Interface mutations in a minibinder against an Alteromonadales carrier domain-containing protein

The target is a carrier domain-containing protein from Alteromonadales.

Target sequence: MTELLDEIYSQTRQIIEEKGELCPELNVGSIFLTDLPMDSLDLATLIVNLELHTGLDPFKDGFKHFQSIGELTSLYESMEK

Starting binder sequence: SPMMAARRERVRRLKRYYSFFIDDAERIVEASGGAPADVEMLRSIVKESLRLLRENGADVDELLRQIDSASLEEILAIKDEVKKLL

Backbone model:
């Protein structure tokens, strides 16, 4: 559980820093498109990286809305490998 | 090559998420009655989708020129074209 959250933190930080931005402090309440210097391409990239890393696709049956790191983590945690 | 197959799979997955994000942003625009902030979010996502499509060989330069000044009605028409190409 904390390993998945840590992976999401790590991947989010990496994406932000690779585009040359300072990464703010990340927490479960951080809203991707509002609180972080990310656009929709960055968010899509994050999720694709997570799918490839975890082998999980929480959106296989359609889009499930999320805004925050904690919400995304919960979607992945609800999946079985 | 395994590298080329991995890149194609990555692009396919990205296109799916852009399609999801467009649909979600459109629903939000509808729910708010076209609130300016919501329209600008939809415009942004559509524009980023056009950039992805152009990087992958689609002929979308005219749509990219149009999107920056497009009305909501025009944005909705452009996103329909984008979804066909995704």
């Amino acid at each position: 559980m904390t390993e998945l959250l840590d992976e999401i933190y790590s991947q989010t930080r990496q994406i932000i820093e690779e585009k040359g931005e300072l990464c703010p402090e990340l927490n479960v309440g951080s809203i991707f498109l509002t609180d972080l210097p990310m656009d929709s391409l960055d968010l899509a990239t994050l999720i694709v990286n997570l799918e490839l890393h975890t082998g999980l696709d929480p959106f296989k049956d359609g889009f499930k809305h999320f805004q925050s790191i904690g919400e995304l983590t919960s979607l992945y945690e609800s999946m079985e490998k | 090559s395994p590298m080329m197959a991995a890149r194609r799979e990555r692009v396919r997955r990205l296109k799916r998420y852009y399609s999801f994000f467009i649909d979600d942003a459109e629903r939000i625009v509808e729910a708010s009655g076209g609130a300016p902030a919501d329209v600008e979010m939809l415009r942004s996502i559509v524009k980023e989708s056009l950039r992805l499509l152009r990087e992958n060989g689609a002929d979308v330069d005219e749509l990219l020129r149009q999107i920056d000044s497009a009305s909501l009605e025009e944005i909705l028409a452009i996103k329909d074209e984008v979804k066909k190409l995704l």

All structures and binding effects here are computed predictions that only experiments could confirm.

1. D24→Y, in helix 1 of the binder, scores far below its parent, the starting design. The aspartate rests against target F63 and H65 and hydrogen-bonds to the histidine. With tyrosine the binder cannot be placed reliably on the target, so there are no new contacts to compare. The lost hydrogen bond or the bulk of the ring could be responsible, and D24 stays.

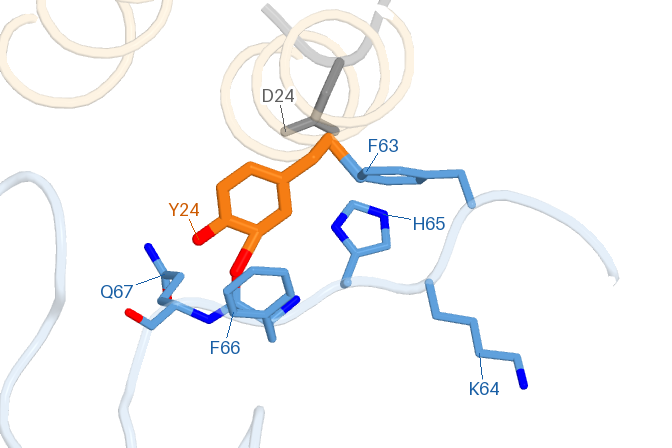
D24→Y, with the old side chain in gray, the new one in orange, and target F63, K64, H65, F66 and Q67 in blue. In every panel, a dashed line is a polar contact in that particular model; some don't hold up in repeat predictions, and the text doesn't count them.

2. The helix 1 mutant R16→K scores level with the parent. Arginine forms salt bridges with target E51 and D57, whereas lysine reaches only D57, and binder F20 also loses contact with target F59. The bridge from this position to E51 appears dispensable, at least while a flexible, positive side chain remains. The mutation is not kept.

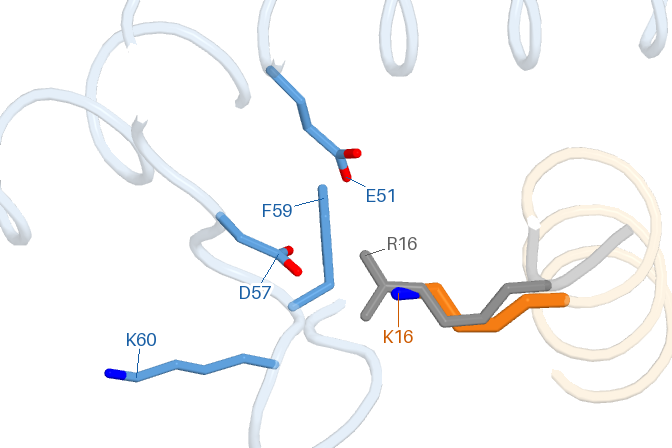
R16→K beside target E51, D57, F59 and K60.

3. With R13→Y, a turn earlier on the same helix, the design falls far below the parent. R13 lies against target V48 and pairs with target E51, but the mutant yields no dependable model of the complex. A rigid ring may fit poorly where a flexible chain lay, although this mutant alone cannot separate shape from charge. R13 is retained.

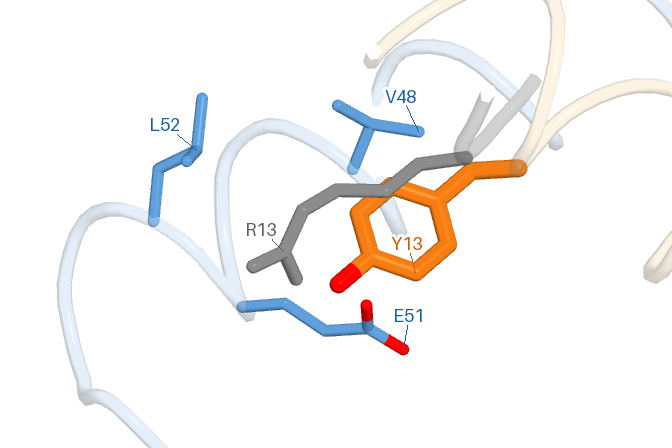
R13→Y with target V48, E51 and L52.

4. R16→Y scores far below the parent and is dropped. It removes the positive charge facing target E51 and D57, and the binder's position becomes uncertain. Since lysine is tolerated here, the likely reading is that this acidic patch suits a long, positive side chain much better than a neutral aromatic one.

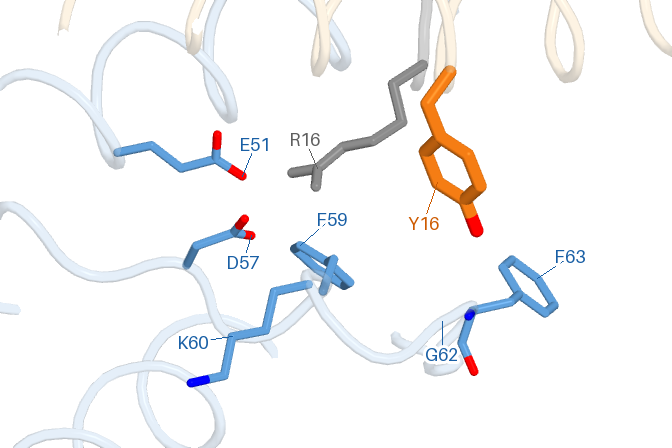
R16→Y near target E51, D57, F59, K60, G62 and F63.

5. E48→D, in binder helix 2, scores above the parent. Both acids sit near the like charge of target D39, but the shorter aspartate hydrogen-bonds to the backbone and side chain of target S40, which plausibly explains the gain. Elsewhere, binder R16 gains a hydrogen bond to the backbone of target F59, and binder Y18 to target S40. Binder R10 loses its bond to target N49, and binder Y17 its contact with target A44. This mutant becomes the parent.

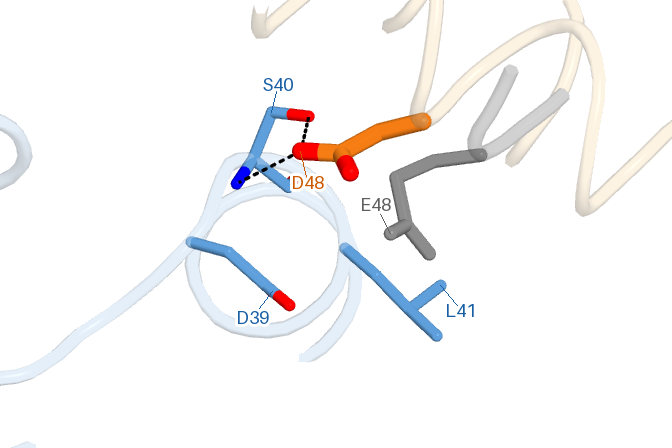
E48→D with target D39, S40 and L41.

6. Adding L52→F in helix 2 lifts the score above the new parent. The binder's leucine makes no consistent contact with the target, while phenylalanine reaches target L41 and probably helps bury that hydrophobic side chain. Binder R10 regains its hydrogen bond to target N49 and binder Y17 returns to target A44, while binder Y18 loses its bond to target S40. F52 is carried forward with D48.

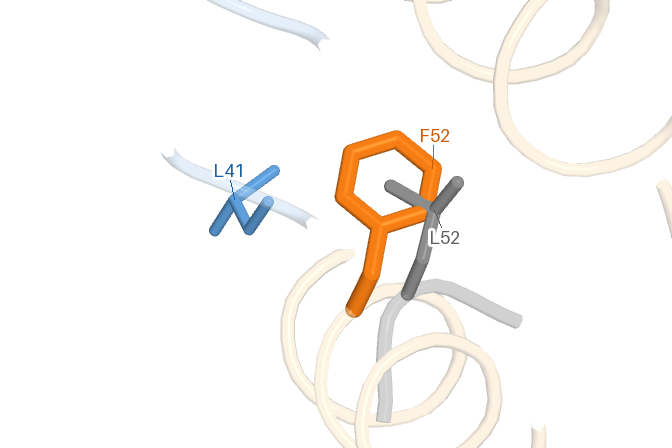
L52→F next to target L41.

7. L14→Y, in helix 1, scores below the parent. Leucine sits on target A44 and V48; tyrosine keeps those contacts and adds target T45, and binder F20 picks up target G62. The wider contact does not explain the decline, though the ring may be too large for a spot so close to the target helix. L14 stays.

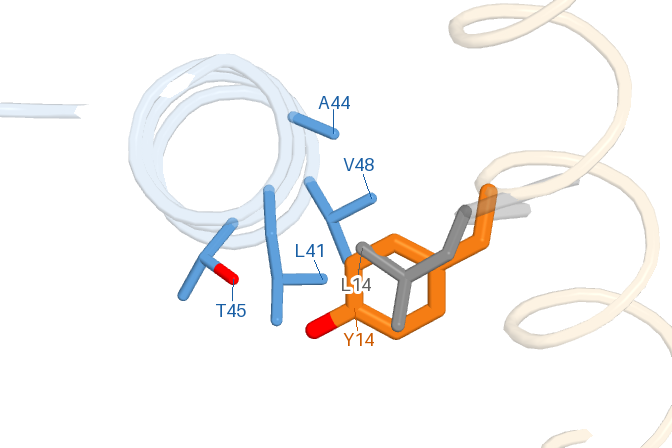
L14→Y against target L41, A44, T45 and V48.

8. The mutant Y18→L, also in helix 1, scores far above the parent. Tyrosine lies against target S40 and L41 and hydrogen-bonds to the L41 backbone, whereas leucine keeps only the packing against L41. A smaller, purely hydrophobic side chain may fit better here, where binder F52 also meets L41, and it avoids any cost of stripping water from a hydroxyl. L18 joins D48 and F52 in the parent.

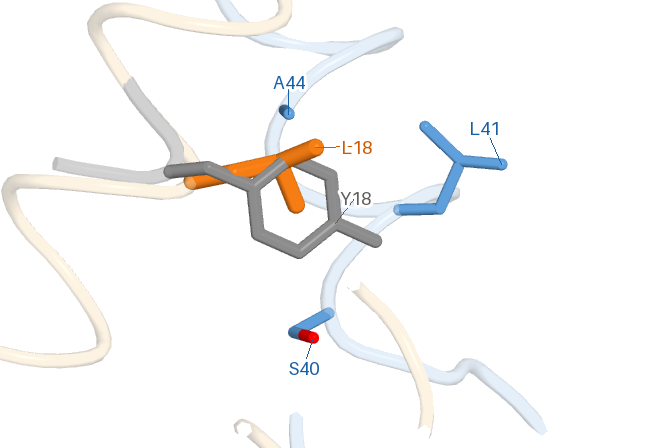
Y18→L with target S40, L41 and A44.

9. I22→V leaves the score essentially unchanged. Neither side chain at this helix 1 position makes lasting contact with the target, so trimming a methyl group has little to act on. Some contacts lapse elsewhere at no evident cost: binder R10 with target V48, and both the salt bridge of binder R16 and the packing of binder Y17 with target E51. The parent keeps I22.

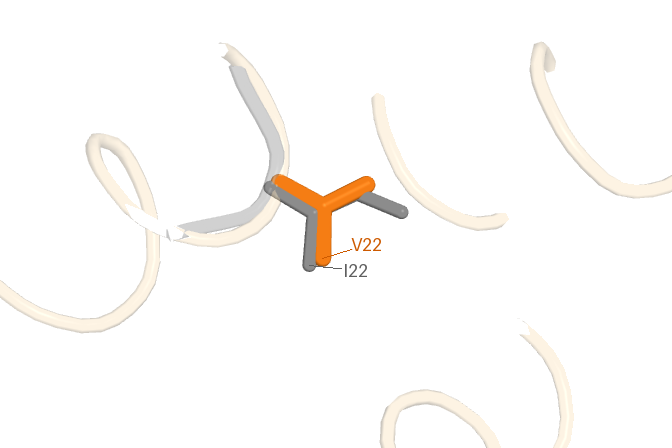
I22→V, with no target residue near enough to be drawn.

10. In helix 2, S44→K scores on a par with the parent. Serine has no stable target contact, and the longer lysine only grazes target L33, M38 and D39. A positive charge near D39 might seem useful, but no salt bridge appears in the model, and the mutation is not adopted.

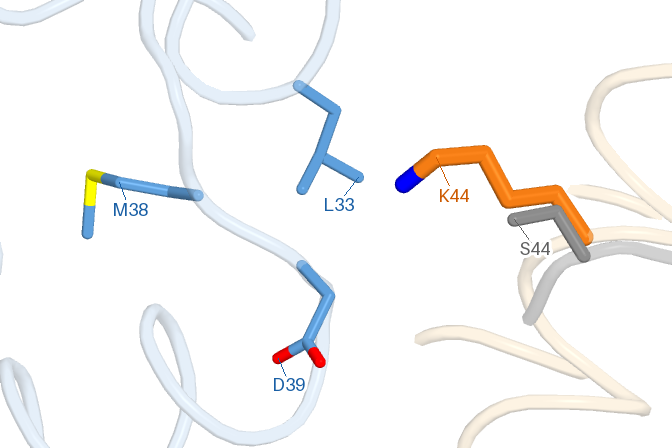
S44→K near target L33, M38 and D39.

11. The charge reversal R51→E, in helix 2, scores about the same as the parent. Arginine only brushes target D39, and glutamate has no persistent contact at all. The position seems too peripheral for its charge to matter much, and R51 remains.

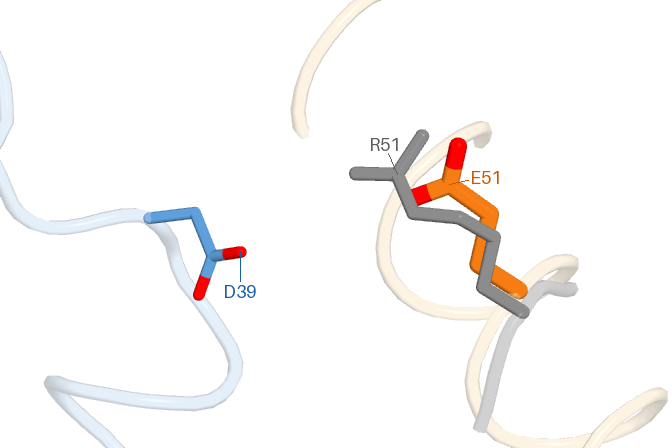
R51→E with target D39.

12. F21→Y puts the design below the parent. In the parent, this helix 1 phenylalanine nestles among target S40, L43, A44, I47, F63 and F66. Tyrosine keeps most of that packing but loses I47 and gains no hydrogen bond. The largely hydrophobic pocket probably has neither room nor a partner for the hydroxyl, and F21 is kept.

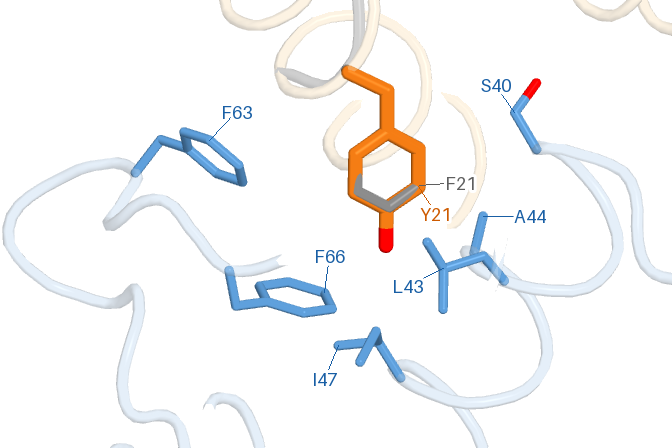
F21→Y among target S40, L43, A44, I47, F63 and F66.

13. Y17→D, in helix 1, scores level with the parent. Tyrosine spreads over target A44, I47, V48, E51 and F59 and hydrogen-bonds to E51 and D57, while aspartate touches only A44. Binder R13 leaves target V48 and gains a salt bridge to target D57, binder R16 loses its bridge to target E51, and binder F20 meets target G62. These shifts may compensate in part, but the contacts do not really explain why so large a loss is tolerated. Y17 stays.

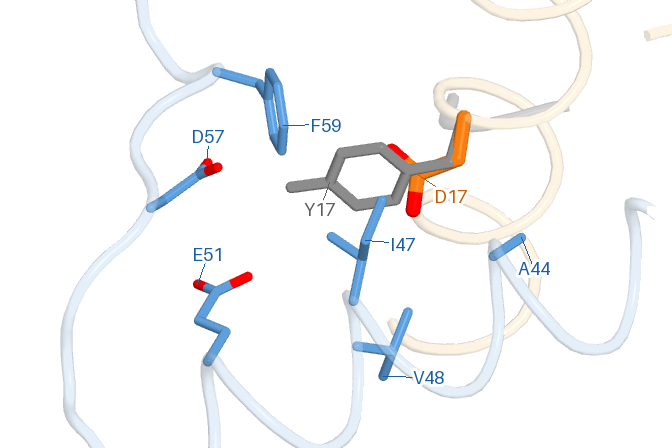
Y17→D facing target A44, I47, V48, E51, D57 and F59.

14. The score holds steady with I28→V in helix 1. Isoleucine makes only glancing contact with target H65, and the shorter valine no longer reaches it consistently. That contact apparently contributes little, and the parent is unchanged.

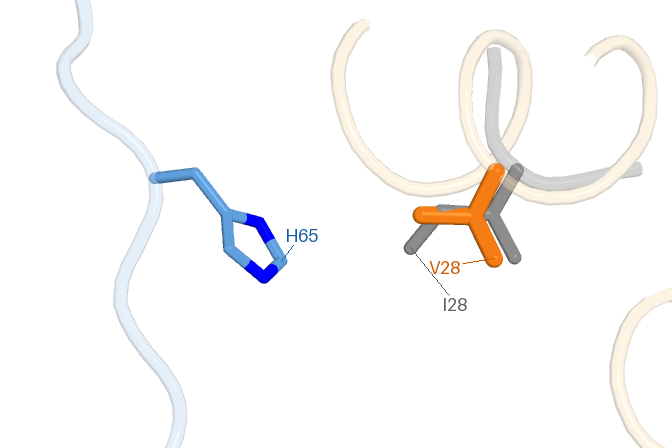
I28→V near target H65.

15. R13→E scores about even with the parent and is not kept. Arginine's packing on target V48 and salt bridge with target E51 give way to a negative charge close to E51, while binder L14 gains contact with target L41. The salt bridge therefore looks dispensable. This suggests that the drop with R13→Y owes more to the ring than to the lost charge, although that mutant comes from an earlier parent.

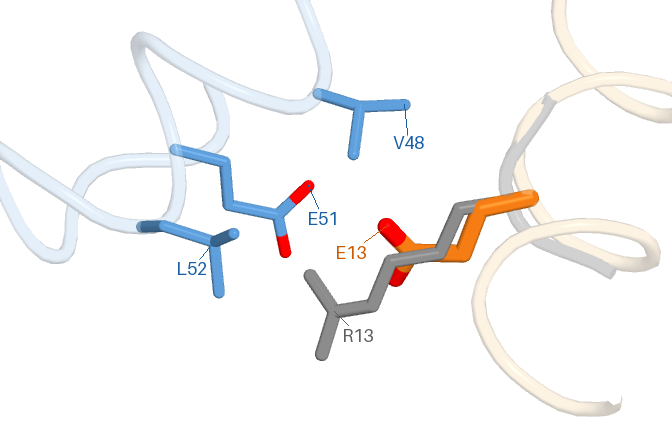
R13→E with target V48, E51 and L52.

16. R16→K, now made in the parent carrying L18, D48 and F52, again scores level. Arginine bridges to target E51 and D57 and hydrogen-bonds to the backbone of target F59. Lysine here only skims D57 and F59, and binder R13 comes off target V48. Because these losses cost so little, missing salt bridges may not fully account for the R16→Y result, and shape may matter too. R16 is retained.

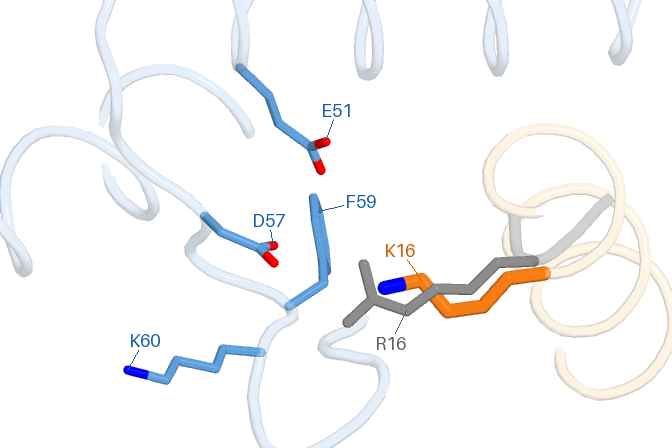
R16→K alongside target E51, D57, F59 and K60.

17. L18→W scores far below the parent. Leucine contacts just target L41, while tryptophan also packs against target S40 and hydrogen-bonds to it. At the same time, binder F21 loses S40 and binder F52 loses L41, suggesting that the large ring crowds out its neighbours. With tyrosine also scoring far below leucine, the site appears to favor a compact side chain over an added hydrogen bond. L18 stays.

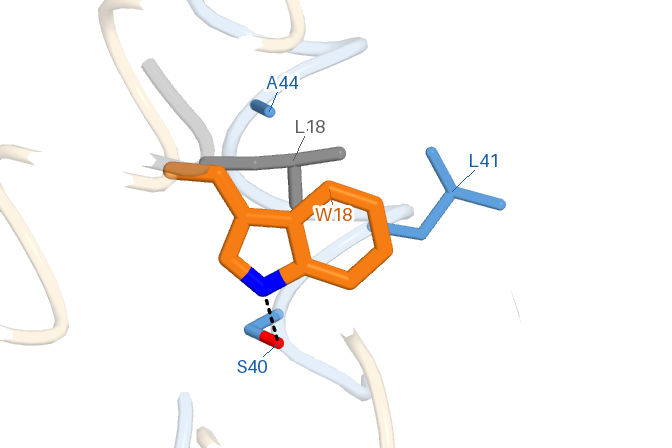
L18→W with target S40, L41 and A44.

18. R10→Y, in helix 1, scores much like the parent and is not adopted. Tyrosine reproduces arginine's packing on target V48 and its hydrogen bond to target N49, and adds contact with target L52. This position accepts a ring, perhaps because the existing interactions survive, but the extra contact brings no predicted gain in binding.

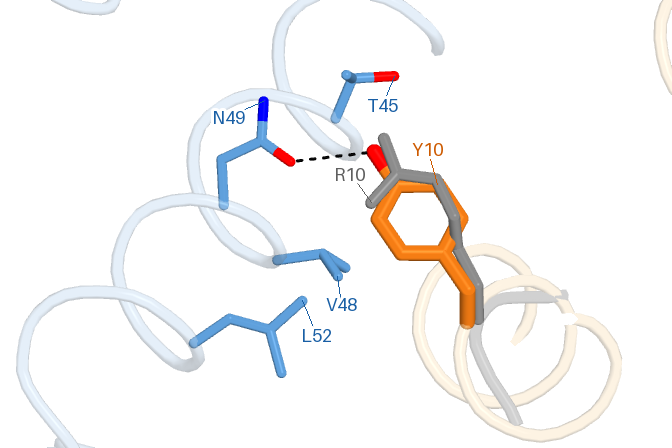
R10→Y beside target T45, V48, N49 and L52.

The best design is Y18→L + E48→D + L52→F. It scores far above the starting design, and its interface is predicted with confidence.

Final binder sequence: SPMMAARRERVRRLKRYLSFFIDDAERIVEASGGAPADVEMLRSIVKDSLRFLRENGADVDELLRQIDSASLEEILAIKDEVKKLL

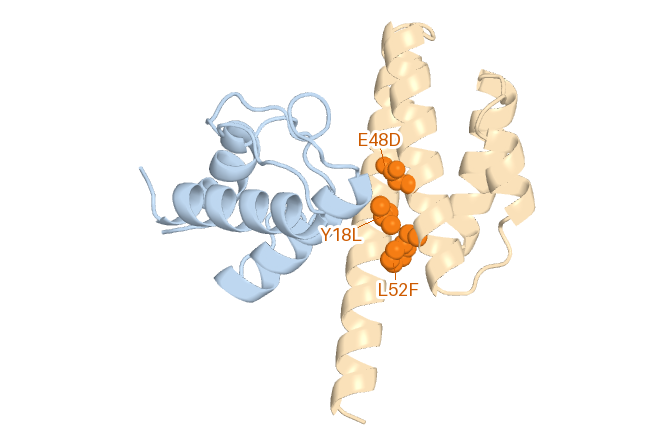
The final complex, with the target in pale blue, the binder in pale orange and the side chains from Y18→L + E48→D + L52→F as orange spheres.

The predictions favor a binder that fits closely around target S40 and L41 without crowding them. On the binder, that means a compact hydrophobic leucine at 18 and a phenylalanine at 52, both against target L41, and a short hydrogen-bond acceptor, aspartate, at 48 for target S40. Along helix 1, the models prefer leucine at 14 against target A44, T45 and V48, and phenylalanine at 21 in the pocket lined by target L43, I47, F63 and F66. Aspartate at 24, bonded to target H65, is also worth keeping. Positions 14, 21 and 24 are each compared only with tyrosine, so other options remain open.

Near target E51 and D57, the predictions favor flexible, charged side chains at binder 13 and 16, though no individual salt bridge appears essential. Binder 10 accepts tyrosine and binder 17 accepts aspartate, while the mutations at 22, 28, 44 and 51, which have little or no target contact, make no appreciable difference. The substitutions to avoid, by these predictions, are tyrosine at binder 13, 14, 16, 21 or 24 and tyrosine or tryptophan at 18, even where the larger side chain adds contacts.